# Mutations at the interface of a minibinder and a fungal cupin domain

The surface covered by the binder is made mostly of loops, with exposed hydrophobic side chains beside a short extended segment and a charged C-terminal tail. It belongs to a cupin type-2 domain-containing protein from Pezizomycotina, and the sequence shown may be just one domain of that protein.

Target: MSSNTPTTAVAATRAMPSADSNPRVVATTHAPDGTSIFSADSEVPLFYPFGPAISSFAVFDMRGAVPVNNQEATGEYASTIPRCPPGGVIFCVTNIPGNYSVPMHRTLSIDYAVVLTGEIVIKLDNGDEKTVLTGEYIIQGGANHQWINRTNETCRIVVVMVSADKVKLADGTELEQTVLKRE

Starting design, a 91-residue minibinder: MLEELIELLKEEAEEAAKENGPGYVELEDGTIYALNYKHAILTVFKLDENGLPVIVEDWEEYLSEDFSEEEIERLKEAAEELSEELIEKYQ

Structure prediction before any mutation:
């Protein structure tokens, strides 16, 4: 972990983050004697796995199981698309560029999210939509949903995804996660 | 087989282009192909031990273990042709 990356906010009055900025993450851990210490204070570079004008991400932390073992350090996820690991948890941001829609999908997770910049439409498979504004909260309970950015500005959403069981219907049908696989 | 992959990618990219998204194909071996048609960017990912897609930095070298140089060039050409077609159709 390095702290040699310059930031204007550290040297003077810190500028407010934008959807284009690399998120700053402050993390804590323990010294060998149990004393609480800071383990990191760094910017997480945005990852653009699909190139321009499509979603970008920053994964802050991923744990493969809950309860989490706080004696283990977080990994490095600079080139990783966020997915919730089965039995685990992931903490990330997603940036949804203007005039872009994330395809309709379901994940096997409950997602706790906040819109940090911009706004986003959540559309469900029943056709209903809700617009969520900056500073508002989302609980995505494994629904089949679509994120739609109808504005010209990037929307940044912070998300904690916690692994969840499949929803079982009364007739025994289980709602599956979205996959695009060929046998 | 490469031709099946190209056909799957064309199908998925056509559907995704209607919503300005990447064509996305995940194969059974955990390899993922994504095409950003507006920029003709083909990206390859491999699932890690926790099931997270991680970018393959030099995907041409990665695929050279299973595909010939000619097949890789065909994939690149197919991605470019598909991108041009979709740009024209959806712009």
């Amino acid at each position: 972990m390095s702290s040699n990356t310059p930031t204007t906010a550290v040297a003077a009055t810190r500028a407010m983050p934008s959807a284009d900025s690399n998120p700053r993450v402050v993390a804590t851990t323990h010294a060998p004697d149990g004393t609480s210490i800071f383990s990191a204070d760094s910017e997480v570079p945005l990852f653009y796995p699909f190139g321009p004008a499509i979603s970008s991400f920053a994964v802050f932390d991923m744990r493969g199981a809950v309860p989490v073992n706080n004696q283990e350090a977080t990994g490095e996820y600079a080139s990783t698309i966020p997915r919730c690991p089965p039995g685990g948890v992931i903490f990330c941001v997603t940036n949804i560029p203007g005039n872009y829609s994330v395809p309709m999908h379901r994940t096997l997770s409950i997602d706790y999210a906040v819109v940090l910049t911009g706004e986003i439409v959540i559309k469900l498979d029943n056709g209903d939509e809700k617009t969520v504004l900056t500073g508002e909260y989302i609980i995505q309970g494994g629904a089949n949903h679509q994120w739609i950015n109808r504005t010209n500005e990037t929307c940044r959403i912070v998300v904690v995804m916690v692994s969840a069981d499949k929803v079982k219907l009364a007739d025994g049908t289980e709602l599956e996660q979205t996959v695009l696989k060929r046998e | 087989m490469l031709e099946e992959l190209i056909e799957l990618l064309k199908e998925e990219a056509e559907e995704a282009a209607k919503e300005n998204g990447p064509g996305y194909v995940e194969l059974e071996d955990g390899t993922i192909y994504a095409l950003n048609y507006k920029h003709a960017i083909l990206t390859v990912f491999k699932l890690d031990e926790n099931g997270l897609p991680v970018i393959v930095e030099d995907w041409e070298e990665y695929l050279s273990e299973d595909f010939s140089e000619e097949e890789i060039e065909r994939l690149k050409e197919a991605a470019e042709e598909l991108s041009e077609e979709l740009i024209e159709k959806y712009q």

The structures and binding effects described here may be plausible, but all are computed and none is measured. Each candidate is made from the template, the best design up to that point, and compared with it. Mutated residues are always the binder's, and the partners they contact are the target's.

## The binder's strands and adjoining loops

The first candidate carries V25A/E28Q/L52V. In the starting design, Val25 grazes the target's Leu180, Glu28 lies against Arg182 and Glu183, and Leu52 rests on Met62 and Thr80. Association with the target is predicted to be strongly disfavored relative to the template. No reliable bound arrangement emerges. Shortening two hydrophobic side chains may cost packing, but the mutations cannot be judged separately.

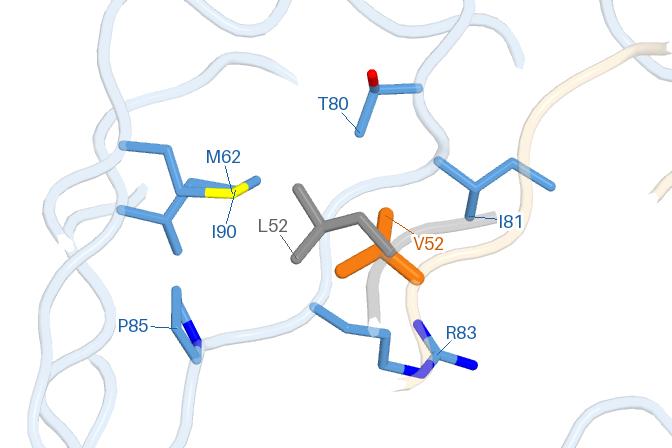
L52V near the target's Met62 and Thr80, with the old side chain in gray, the new one in orange and target residues in blue. Here and below, any dashes link polar atoms that lie close in one sampled model; the text follows the consensus of the predictions, so the two can differ.

N36S/I41T/L52Q changes the same leucine and two loop residues. Asn36 hydrogen-bonds to the backbone of the target's Phe50 and Pro52 and touches Ile54, while Ile41 only skims Gly51 and Pro52. Following these mutations, the target is expected to be bound far worse than by the template. The binder's placement is again uncertain. A polar amide may be a poor partner for Met62, though either loop mutation could also be responsible.

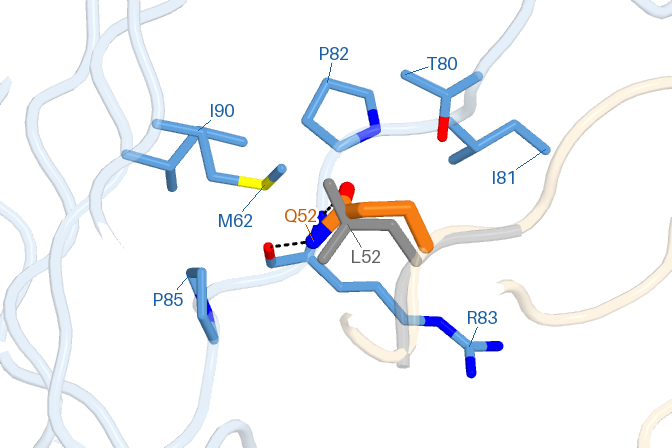
L52Q with the target's Met62, Thr80 and Arg83.

## The Phe50 loop and the target's tail

L8Y/N20D/N36Y alters that asparagine together with Leu8, a helix residue lying against the target's Arg182, and Asn20, which hydrogen-bonds to the backbone of Asn99. The combination is a predicted gain for binding and becomes the template. Tyr8 reaches Lys181 as well as Arg182, Asp20 sits lightly by Ile54 and Tyr100, and Tyr36 covers Phe50 and Ile54. The binder's His39 and Thr43 also close in on Phe50. Better burial of this aromatic ring may outweigh the hydrogen bonds lost, including those of the binder's Tyr24 and Thr43, but no single mutation can be credited.

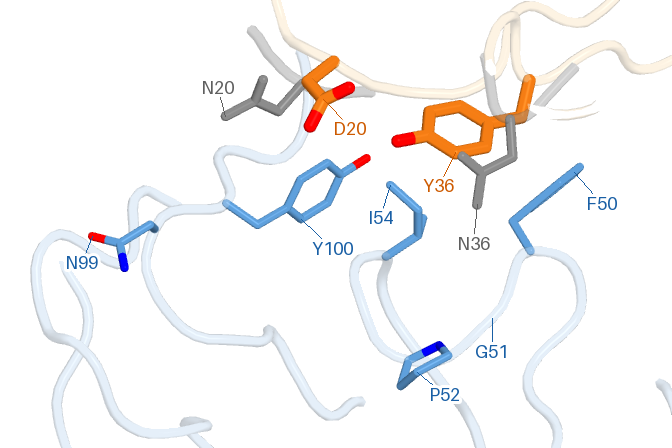
N36Y and N20D near the target's Phe50, Ile54, Asn99 and Tyr100.

M1R/V25E/L27Y lies along the target's tail, where Met1 brushes Glu183, Val25 brushes Lys181, and Leu27 leans on Arg182 and Glu183. Taken as a set, the mutations appear to disfavor binding heavily in the model. The new charges look complementary to the tail, yet no dependable complex results, and the contacts do not reveal why.

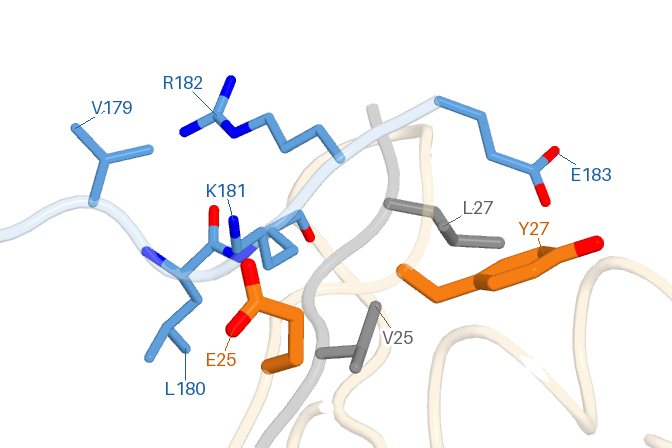
V25E and L27Y laid onto the template's pose, beside target residues Val179 to Glu183.

M1A/Y36M/N50D replaces the marginal Met1, the Tyr36 that covers the target's Phe50 and Ile54, and Asn50, which touches Met62. Our calculations indicate that it strongly disfavors complex formation. Ala1 makes no lasting contact, and Asp50 still meets Met62. Met36 keeps Ile54 but leaves Phe50, as does the binder's Thr43. Uncovering Phe50 is a plausible cost, one that a salt bridge gained between the binder's Glu11 and Arg182 does not appear to repay.

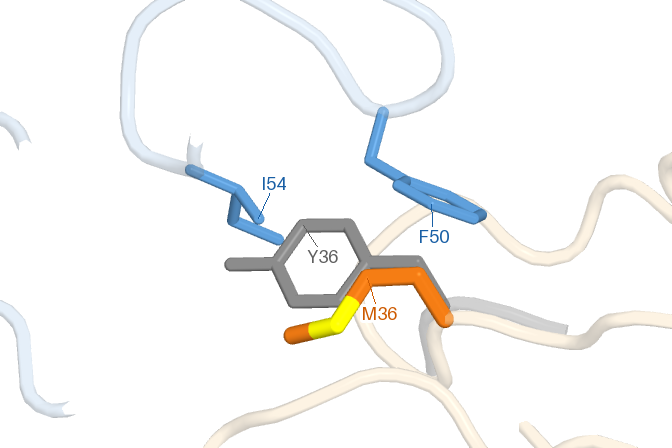
Y36M with the target's Phe50 and Ile54.

## Around Ile81 and Arg83

P53H changes a single residue in the binder's fourth strand. Pro53 forms a backbone hydrogen bond with the target's Ile81 and nestles against Ile81 and Arg83. The predicted result is a large setback. The histidine variant has no well-defined position on the target. Proline restricts the backbone and offers a compact nonpolar ring, and either property may help seat this strand.

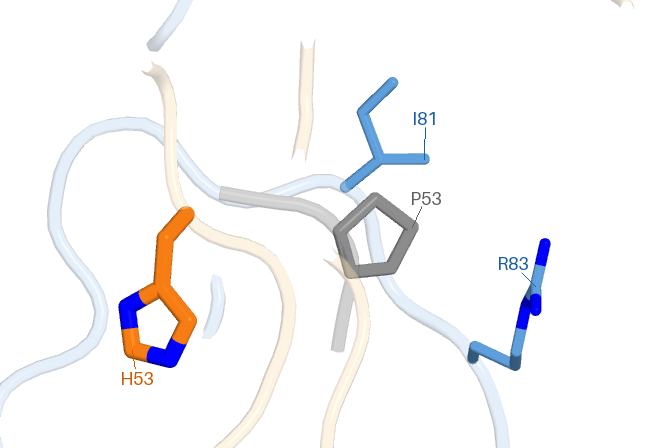
P53H laid onto the template's pose, next to the target's Ile81 and Arg83.

The next candidate is E12D/E19F/L52T. Glu12 is in slight contact with the target's Lys181, Glu19 hydrogen-bonds to Gln146, and Leu52 now spans Met62, Tyr77, Thr80 and Arg83. For this binder, modelled association is strongly disfavored relative to the template. Asp12 gains a salt bridge to Arg182, but Phe19 only grazes Tyr100, Ser101 and Gln146, and Thr52 retains Thr80 alone. The binder's Phe45 also loses Pro49. Threonine is probably too short and polar to fill the leucine's site, although the lost hydrogen bond may contribute.

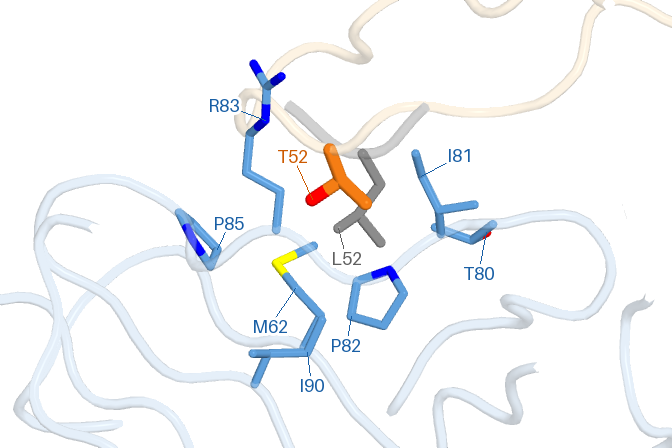
L52T among the target's Met62, Thr80, Ile81 and Arg83.

E26Q removes a charge while keeping nearly the same shape. Glu26 forms a salt bridge with the target's Arg83, touches Leu180 and pairs its backbone with that of Lys181. After this mutation, the target is predicted to be bound much more weakly than by the template. Gln26 keeps only the Leu180 contact. The carboxylate probably anchors the first strand among these basic residues, and the backbone pairing may depend on it.

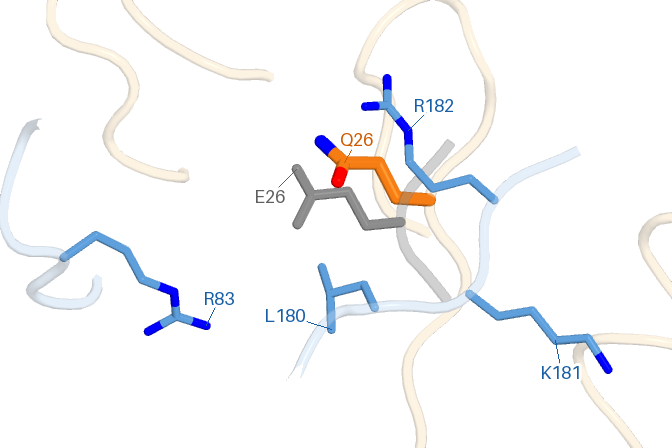
E26Q with the target's Arg83, Leu180, Lys181 and Arg182.

## From Ile54 and Tyr100 to the Arg83 region

D20Y/E28R/Y36W enlarges three loop residues. Asp20 lightly touches the target's Ile54 and Tyr100, Glu28 rests on Arg182, and Tyr36 lies over Phe50 and Ile54. The set is a large computed loss for binding. No trustworthy docked structure is obtained. Arg28 could repel Arg182, and the larger rings could crowd Ile54, but these remain conjectures.

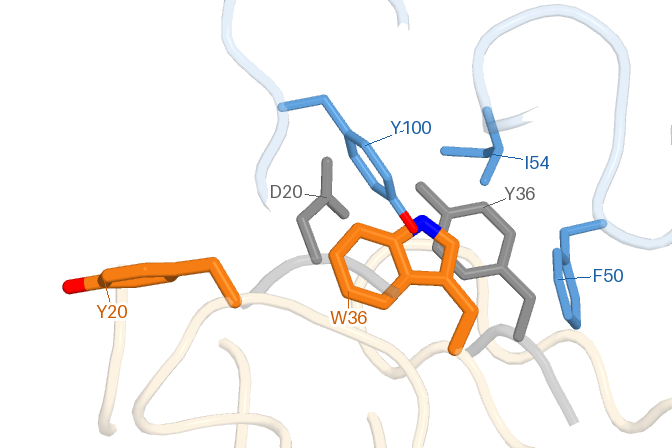
Y36W and D20Y by the target's Phe50, Ile54 and Tyr100.

M1F/Y24E/P53Y replaces Met1 at the fringe of the target's Glu183, Tyr24 against Phe50 and Leu180, and Pro53 at Ile81 and Arg83. Taken together, the mutations appear to disfavor predicted binding. Phe1 finds no steady partner, while Tyr53 preserves the proline's contacts, including the backbone bond. Glu24 gives up the tyrosine's packing and takes over the Arg83 salt bridge from the binder's Glu26. The binder also loses its Gln146 hydrogen bond and the contact between its Asn50 and Met62. The new acid thus seems to relocate an interaction without adding one.

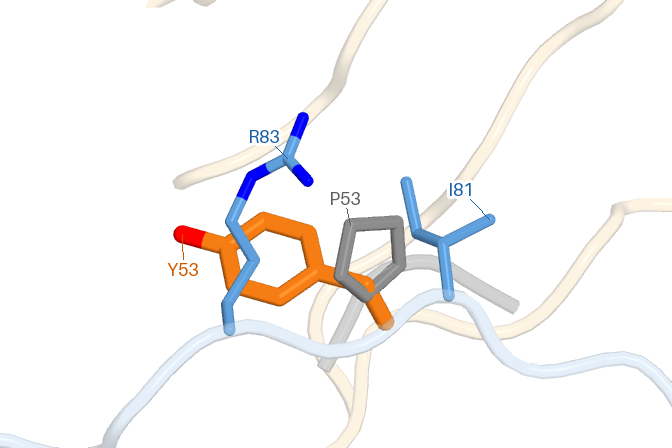
P53Y beside the target's Ile81 and Arg83.

L47Y/N50D/P53V involves Leu47, which just reaches the target's Arg83, Asn50 beside Met62, and the same proline. Our calculations indicate that it greatly disfavors complex formation. The complex is too uncertain to assign new contacts. Valine is nonpolar and suits strands, so the result would fit a specific need for proline, but the other mutations cloud that reading.

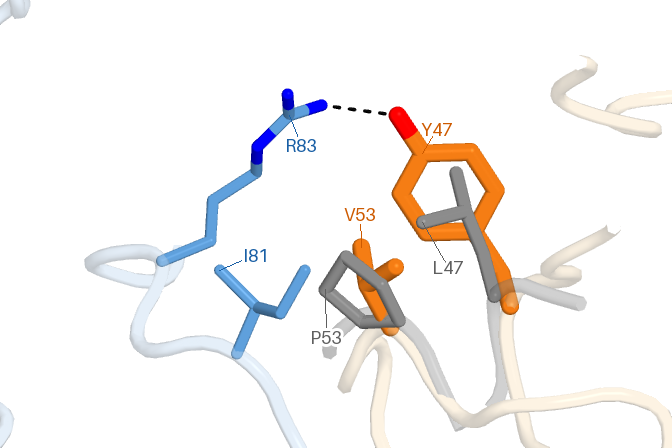
P53V and L47Y near the target's Ile81 and Arg83.

G21Y adds a side chain where the loop's glycine makes only glancing contact with the target's Ile54 and Tyr100. The prediction is an improvement, and this candidate becomes the template. Tyr21 lies against Pro103. The binder's Glu19 trades its Gln146 hydrogen bond for contact with Pro103, and Asp20 settles against Tyr100 with a backbone hydrogen bond. Aromatic rings pair well with proline, and this one likely extends the interface while drawing its neighbors onto the target.

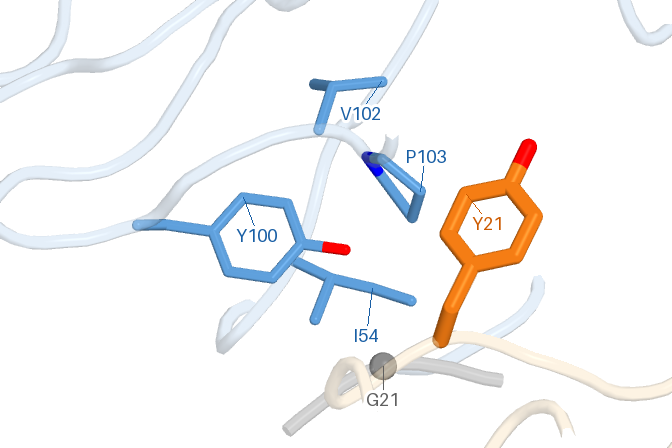
G21Y with the target's Ile54, Tyr100, Val102 and Pro103.

## The third and fourth strands of the binder

L47G deletes the side chain that skims the target's Arg83. For the binder carrying it, predicted association is on par with the template, which is retained. Gly47 has no persistent contact, suggesting that the leucine contributes little at the interface.

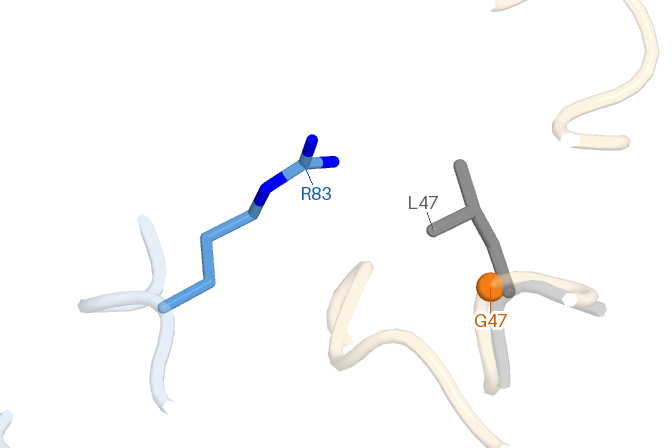
L47G near the target's Arg83.

L27Y/D48G/P53W changes Leu27, now without a stable partner, Asp48, which brushes the target's Met62, and Pro53 at Ile81 and Arg83. Following these mutations, the target is expected to be bound far worse than by the template. Tyr27 grazes Arg182 and Gly48 loses touch. Trp53 keeps the proline's contacts and adds Leu180, but the binder's Glu26 loses its salt bridge to Arg83. That bridge also disappears in the Tyr53 candidate, so a large ring here may interfere with it, though neither candidate isolates the effect.

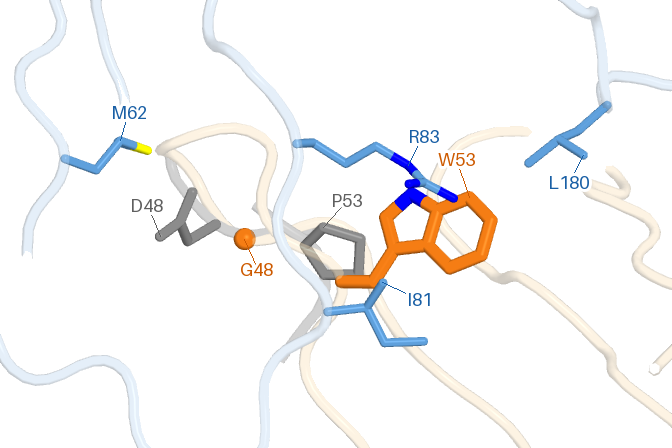
P53W and D48G with the target's Met62, Ile81, Arg83 and Leu180.

I32V/F45M/I55L exchanges hydrophobic residues in three strands. Ile32 is at the margin of the target's Arg83, and Phe45 contacts Phe47, Pro49, Phe50 and Ile81. Ile55 lies against Phe47 and Ser79 and pairs with the Ser79 backbone. The combination is a computed gain for binding and is carried forward as the template.

Val32 leaves the interface, Met45 touches only Ile81, and Leu55 keeps the isoleucine's contacts, so direct packing does not explain the gain. Elsewhere, the binder's Glu26 forms a salt bridge with Lys181, its Thr43 regains a hydrogen bond to the Pro49 backbone, and its Gly51 backbone bonds to Arg83, while Leu52 gives up Tyr77 and Pro82. The smaller side chains may let the sheet settle into a better polar fit.

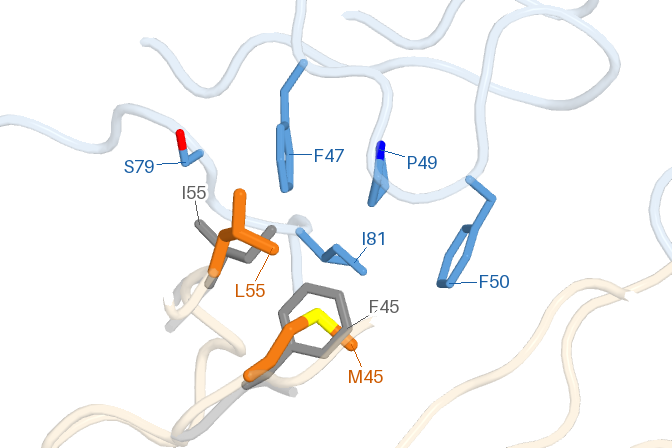
F45M and I55L among the target's Phe47, Pro49, Phe50, Ser79 and Ile81.

## The tail, the Phe50 loop and Met62

E11W/P22W/E26D replaces Glu11, salt-bridged to the target's Arg182, and Pro22, which sits on Phe50 and Ile54. It also shortens Glu26, now salt-bridged to Lys181 and backbone-paired with Arg182. As a group, these mutations appear to disfavor modelled binding sharply. No credible bound structure emerges. Losing an acid, shortening another and crowding the Phe50 patch could each be responsible.

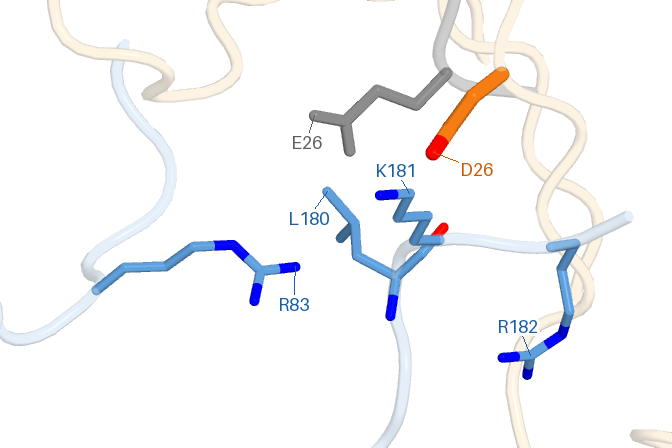
E26D with the target's Arg83, Leu180, Lys181 and Arg182.

H39Y exchanges the ring that lies against the target's Phe50 and Gly51. Our calculations indicate that it is neutral toward complex formation, and the template stays as it is. Tyr39 has the same partners, so either ring seems adequate here.

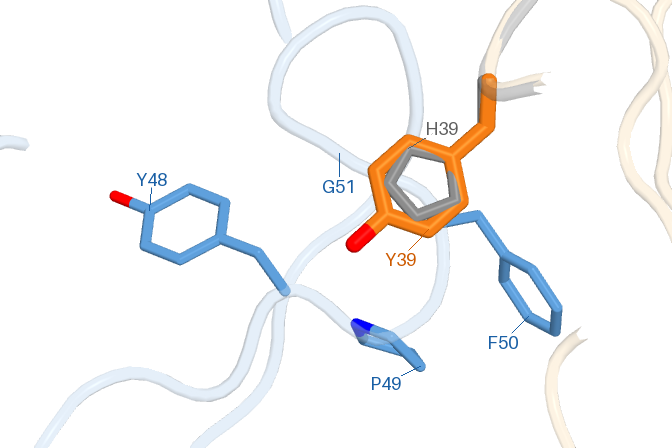
H39Y beside target residues Tyr48 to Gly51.

L52K introduces a positive charge where Leu52 contacts the target's Met62, Thr80 and Arg83. The predicted outcome is a major setback. The binder can no longer be placed with confidence. Lysine would bring its charge near Arg83 and into a partly nonpolar site. This isolated mutation, in line with the valine, glutamine and threonine candidates, suggests a need for a hydrophobic side chain of leucine's size.

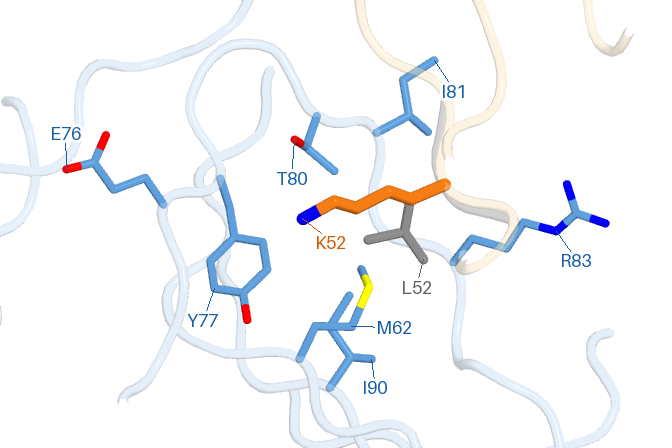
L52K among the target's Met62, Tyr77, Thr80 and Arg83.

## The resulting complex

The best design overall carries L8Y/N20D/G21Y/I32V/N36Y/F45M/I55L. It is predicted to bind far better than the starting design, and its interface is modelled with confidence.

Final design: MLEELIEYLKEEAEEAAKEDYPGYVELEDGTVYALYYKHAILTVMKLDENGLPVLVEDWEEYLSEDFSEEEIERLKEAAEELSEELIEKYQ

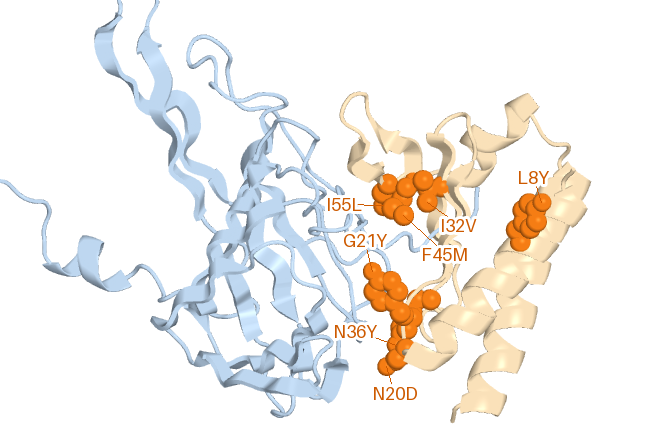
The whole final complex, with the target in pale blue, the binder in pale orange and the side chains that differ from the start as orange spheres.

## What this target wants from a binder

The predictions favor a binder strand that pairs with the backbone of the target's Ser79 and Ile81. It carries leucine at position 52 against Met62 and Thr80, proline at 53 against Ile81 and Arg83, and an aliphatic side chain at 55 against Phe47. At the target's basic tail, they favor glutamate at binder position 26, supported by Glu11 and Glu12 near Arg182.

Rings suit the exposed hydrophobic patches. The binder's Pro22, Tyr24 and Tyr36 gather around the target's Phe50, and Tyr21, the one gain traced to a single mutation, covers Pro103. Binder position 39 accepts histidine or tyrosine, position 47 tolerates glycine, and methionine at 45 works in combination with Val32 and Leu55.

The clearest changes to avoid are lysine at 52, histidine at 53 and neutralizing Glu26, each predicted to be very costly on its own. Evidence from combined mutations also argues, less firmly, against smaller or polar residues at 52, other replacements for Pro53, and changes that uncover the target's Phe50.